Scientist: The target is a putative two-component response regulator from Gordonia.

Target sequence: MSTAPLIVCVDDQREVGSALLRDLEPLTSHFTIVDCTSAAEAWEELEDADSHGRPIALLICDHLMPVETGVEFLTRVRSDFRFRGVHSILLTGMATQADTIEAINAAHLDRYVSKPWDPQRLLTVVEEELTRWVLESGLPTDRFEGCLAGDVIMRESWRDGTELRP

Starting binder: MPPRIEPFGDGYIVIGGDGLYIVANRSDPDILTAIAFSPDPEENDAEVERYTLAELRRRMPEEYRRLRPLIEEAVRLAKQ

Colleague: Every structure and binding outcome here is computed, not measured.

Scientist: True or false: Tyr21Leu with Asp45Glu would cost the binder some binding.

Colleague: True, binding is predicted to fall. Binder Leu21 still touches target Ile101 but cannot make tyrosine's hydrogen bond to Gln97. Binder Glu45 keeps the salt bridge to target Arg121 while losing Val113 and Ser114. Either could be responsible, and the starting design remains the incumbent.

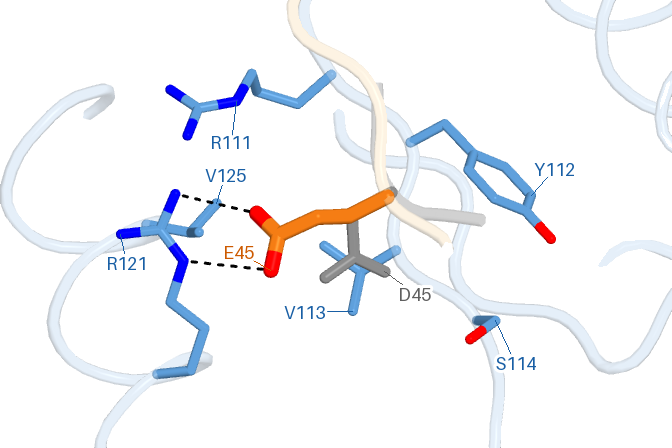
Asp45Glu near target Val113, Ser114 and Arg121, with the old side chain gray, the new one orange and target residues blue. Each close-up shows one of several predicted models, with close polar atoms joined by dashes; only those that persist from model to model count as bonds in the text.

Scientist: What is the expected effect of Glu47Arg with Val48Ala?

Colleague: It is expected to enhance binding greatly, making this the incumbent. Both sit on the binder strand that pairs with the target's sheet. Ala48 gives up valine's packing on target Ile104 and Asp110 but gains a backbone hydrogen bond with Asp110, so a smaller side chain may let the strands close up. Binder Arg47 lies against target Arg111, as glutamate did, despite like charges there and at Arg132.

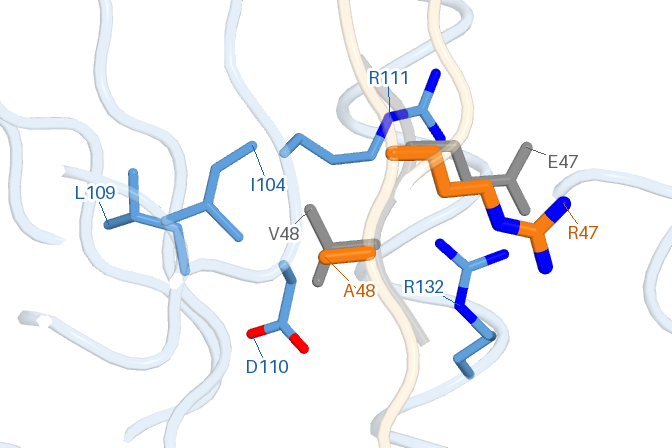
Glu47Arg and Val48Ala near target Ile104, Asp110, Arg111 and Arg132.

Scientist: Does Glu43Ile with Asn44Asp strengthen the hold on the target?

Colleague: Yes, in the prediction, and both are carried forward. Binder loop position 43 loses its salt bridge to target Arg121. However, position 44, previously barely in contact, now hydrogen-bonds through its backbone to target Ser114. Longer strand pairing may outweigh the lost bridge.

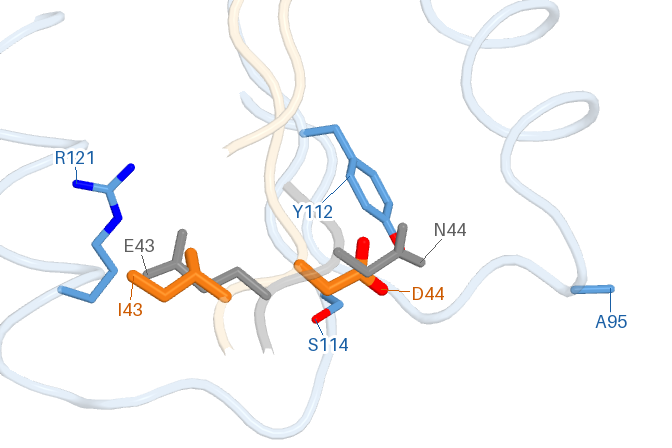
Asn44Asp and Glu43Ile near target Tyr112, Ser114 and Arg121.

Scientist: Predict the consequence of Ala48Arg with Arg50His.

Colleague: Probably much weaker engagement. Binder Arg50 hydrogen-bonds to the backbone of target Ile104 and Leu109 and rests on His108, whereas the shorter histidine makes no lasting contact. Arg48 reaches the same target loop but apparently cannot compensate, and binder Ile13 loses target Ile101.

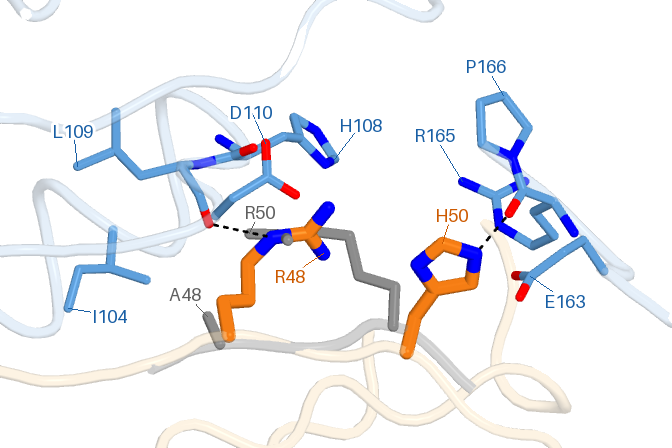
Ala48Arg and Arg50His near target Ile104, His108, Leu109 and Asp110.

Scientist: Is binding preserved, improved or reduced following Asp44Gly with Ala48Ile?

Colleague: Sharply reduced, the prediction says. Binder Gly44 keeps the backbone bonds to target Ser114 but loses the packing. Ile48 adds contacts with target Ile104, Leu109, Asp110 and Arg111, yet binder Ile13 and Ile35 both lose Ile101. Bulk may wedge the surfaces apart, or flexible glycine may loosen the strand.

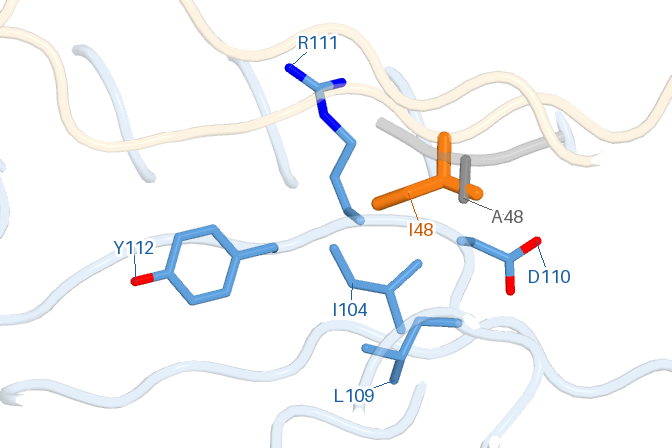
Ala48Ile near target Ile104, Leu109, Asp110 and Arg111.

Scientist: Rate Phe8Leu, Ile35Val, Arg47Ala and Arg58Tyr together: helps, hurts or neutral?

Colleague: Hurts badly in the model, and the binder shifts position. Its loop residue 8 trades target Ile101 and Glu102 for Asn105, while strand residue Val35 keeps Ile104 but loses Ile101. Binder Ala47 still meets target Arg111, and helix residue Tyr58 only grazes the target. Thinner hydrophobic cover over Ile101 is a plausible cause.

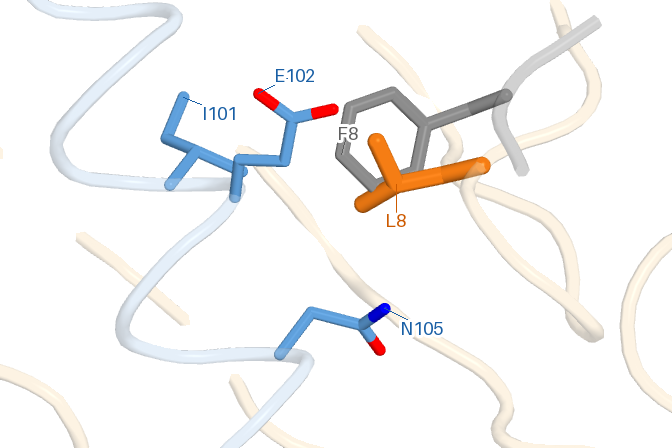
Phe8Leu near target Ile101, Glu102 and Asn105.

Scientist: True or false: combining Phe8Tyr, Tyr21Leu, Arg47Tyr and Arg58Asn would cost binding.

Colleague: True, a large loss is predicted. Binder Tyr8 gains a hydrogen bond to the backbone of target Glu102, and Tyr47 gains one to target Arg132. Binder Leu21 again lacks the Gln97 bond, and Asn58 drops a marginal contact. The new bonds do not rescue the variant, and no single culprit is isolated.

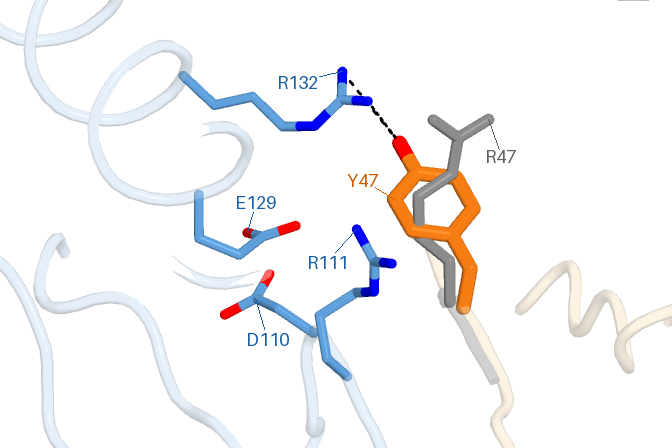
Arg47Tyr near target Arg111 and Arg132.

Scientist: Briefly, what should Glu49Gln with Arg58Lys do?

Colleague: It is expected to have little effect, so the incumbent stays. Neutral Gln49 gives up the binder's salt bridge to target Arg132, and Lys58 loses a faint touch on target Arg159. Neither interaction seems essential.

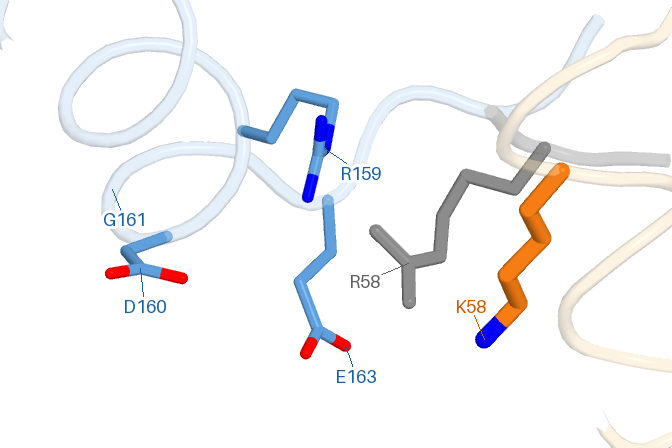
Arg58Lys near target Arg159.

Scientist: Do Phe8Tyr, Asn25His, Phe37Arg and Ala46Ile together strengthen binding?

Colleague: No, predicted binding is far weaker, with no reliable placement of the binder, so new contacts are unknown. In the incumbent, binder Phe8 touches target Ile101 and Glu102, Asn25 hydrogen-bonds to Asn105, Phe37 covers Gln97, Thr100 and Ile101, and Ala46 pairs with Tyr112's backbone. Putting a charge on Phe37's largely nonpolar patch is one suspect.

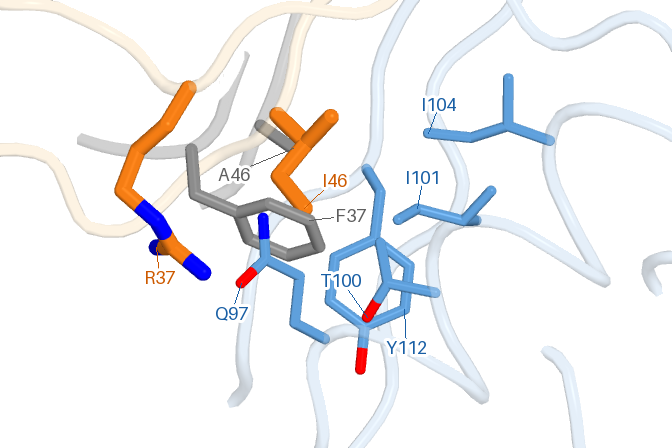
Ala46Ile and Phe37Arg near target Gln97, Thr100, Ile101 and Tyr112.

Scientist: What do you predict for Ile43Asp with Arg47Asp?

Colleague: Probably much weaker engagement. An acid looks well suited to these target arginines, but the binder moves. Its Asp47 leaves target Arg111 for Val113, Ser114 and a salt bridge with Arg121. Binder Asp43 makes no lasting contact, and Asp44 loses target Ser114 entirely, suggesting that the strand has slipped out of register.

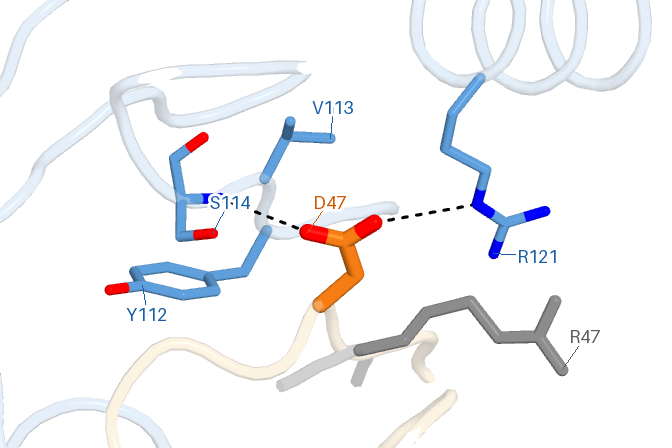
Arg47Asp near target Val113, Ser114 and Arg121, with the old binder laid onto the new pose.

Scientist: Does Asp45Glu with Ala48Val preserve, improve or reduce binding?

Colleague: It reduces predicted binding. Binder Glu45 bridges to target Arg111 as well as Arg121, and Val48 adds packing on target Ile104, Leu109 and Asp110. Yet binder Ile13 again loses target Ile101, which hints that filling position 48 disturbs packing elsewhere.

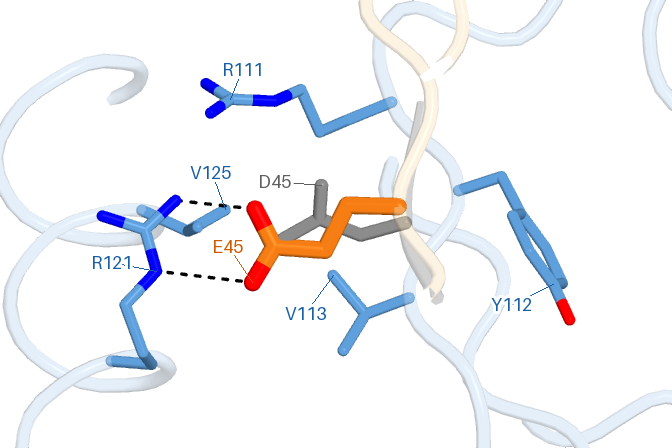
Asp45Glu near target Arg111, Val113 and Arg121.

Scientist: How do you rate Asp45Phe with Arg47Trp?

Colleague: It hurts heavily in the prediction. Binder Phe45 lies against target Arg121 and Val125 but cannot form a salt bridge, and Trp47 takes over the contact with target Arg111. Binder Asp40 picks up a bridge to Arg121, apparently a poor substitute for an acid at 45.

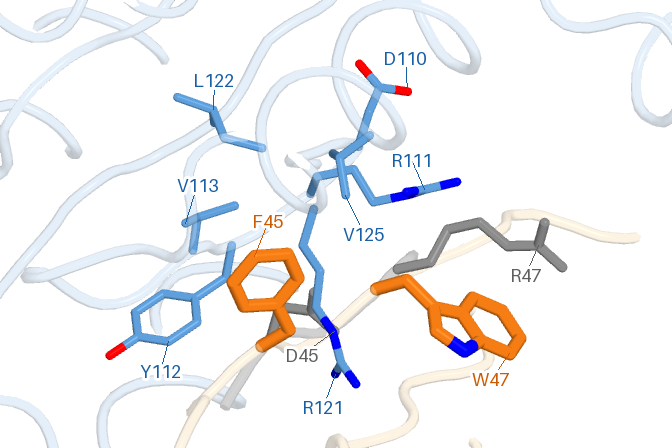
Asp45Phe and Arg47Trp near target Arg111, Arg121 and Val125.

Scientist: True or false: Arg47Trp with Glu49Met would cost binding.

Colleague: True, a loss is predicted. Binder Trp47 keeps the contact with target Arg111 without the charge repulsion, while Met49 loses the bridge to target Arg132. Glutamine at 49 was tolerated, so suspicion falls on tryptophan or on methionine's nonpolar character. The contacts do not settle it.

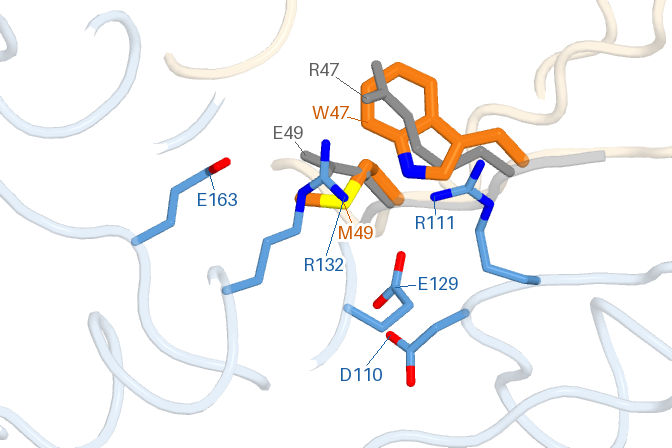
Arg47Trp and Glu49Met near target Arg111 and Arg132.

Scientist: What is expected from Val23Ile, Asn25Asp, Ala48Val and Lys79Ala?

Colleague: They are expected to diminish binding greatly. On the binder's sheet, Ile23 now meets target Asn105, but Asp25 loses its hydrogen bond to that residue. Binder Val48 presses on target Ile104 and Asp110, and Ile13 once more loses Ile101. Binder helix position 79 stays out of contact.

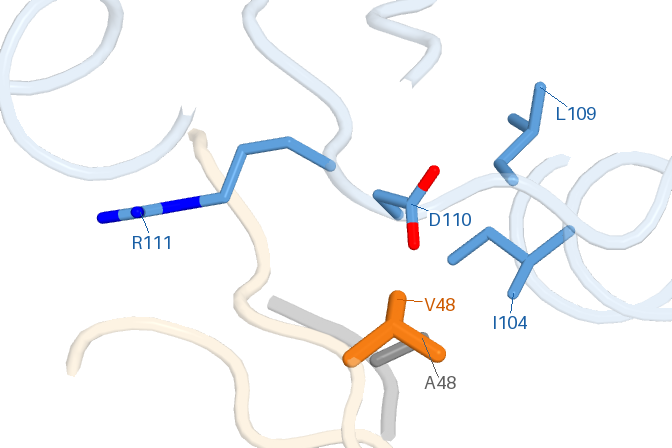
Ala48Val near target Ile104 and Asp110.

Scientist: Does Ile35Glu with Asp44Asn tighten the hold?

Colleague: No, modelled binding gets far weaker. Binder Asn44 retains the contacts with target Ser114. Glu35 still lies on target Ile101 and Ile104, placing a carboxylate against hydrophobic side chains. The cost of stripping water from that charge is a likely reason, though it is not isolated.

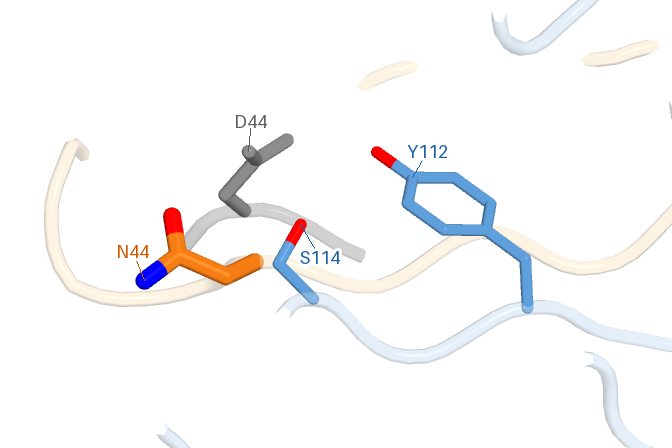
Asp44Asn near target Tyr112 and Ser114.

Scientist: Predict the result of Asn25Asp, Ala36Arg, Asp44Asn and Ala48Val.

Colleague: Probably far weaker engagement. Binder Asp25 keeps the bond to target Asn105 this time, and Arg36 makes no lasting contact. Binder Asn44 keeps its backbone bonds to target Ser114 but loses the packing, while Val48 again meets target Ile104 and Asp110. These small changes do not explain so large a drop.

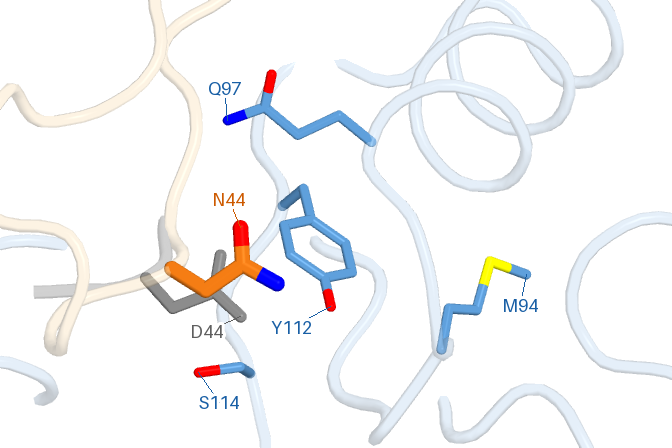
Asp44Asn near target Tyr112 and Ser114.

Scientist: Is binding preserved, improved or reduced after Phe37Leu, Asp45Arg, Arg47Lys and Ala48Asn?

Colleague: Greatly reduced in the prediction, which finds no trustworthy arrangement of the complex. The binder loses its ring over target Ile101, enlarges position 48 and puts a positive charge where Asp45 paired with target Arg121. Any of these could matter, while Lys47 at least keeps its predecessor's charge.

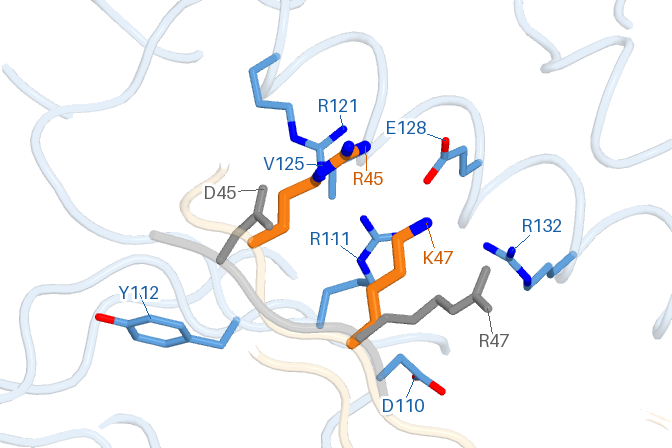
Arg47Lys and Asp45Arg near target Arg111, Arg121 and Arg132, with the variant laid onto the earlier design's pose.

Scientist: Rate Val14Ile, Tyr21Phe, Asp45Glu and Ala74Leu: helps, hurts or neutral?

Colleague: Helps, by the prediction, and this becomes the incumbent. Binder Phe21 loses the hydrogen bond to target Gln97 but, unlike leucine, packs against both Gln97 and Ile101, so the ring may matter more than the hydroxyl. Binder Glu45 keeps target Val113 and the Arg121 bridge and adds packing on Arg121. Binder Asp44 and Ala46 gain contacts with target Tyr112, while Ile14 and Leu74 could act only indirectly. Glu45 also appeared in weaker variants, so no single mutation earns the credit.

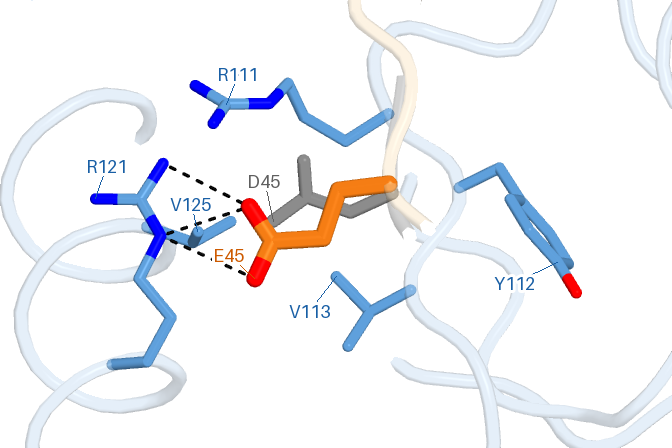
Asp45Glu near target Tyr112, Val113 and Arg121.

Scientist: Which design is best overall?

Colleague: This incumbent, with a confidently modelled interface and far better predicted binding than the start. It carries Val14Ile, Tyr21Phe, Glu43Ile, Asn44Asp, Asp45Glu, Glu47Arg, Val48Ala and Ala74Leu.

Final binder: MPPRIEPFGDGYIIIGGDGLFIVANRSDPDILTAIAFSPDPEIDEARAERYTLAELRRRMPEEYRRLRPLIEELVRLAKQ

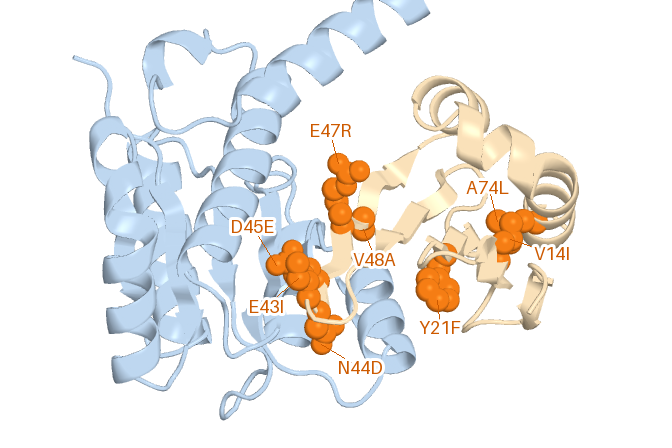
The final complex, with the target pale blue, the binder pale orange and side chains that differ from the start as orange spheres.

Scientist: What does this target want from a binder?

Colleague: The predictions favor a binder strand whose positions 44, 46 and 48 pair with the backbone of target Ser114, Tyr112 and Asp110. Along it they favor aspartate at 44, an acid at 45 for target Arg121, alanine at 48, and arginine at 50 to reach the backbone of target Ile104 and Leu109. Arginine at 47 features in the best designs despite nearby positive charges, while the salt bridge at 49 seems dispensable.

They also favor hydrophobic cover over target Ile101 and Ile104 from binder Phe8, Ile13, Ile35, Phe37 and an aromatic ring at 21, with Asn25 bonding to target Asn105. Most mutations came in groups, so these preferences are inferences. The predictions argue against shrinking that hydrophobic cover or putting charge into it, removing the acid at 45, and adding bulk at 48, even when it brings more contacts.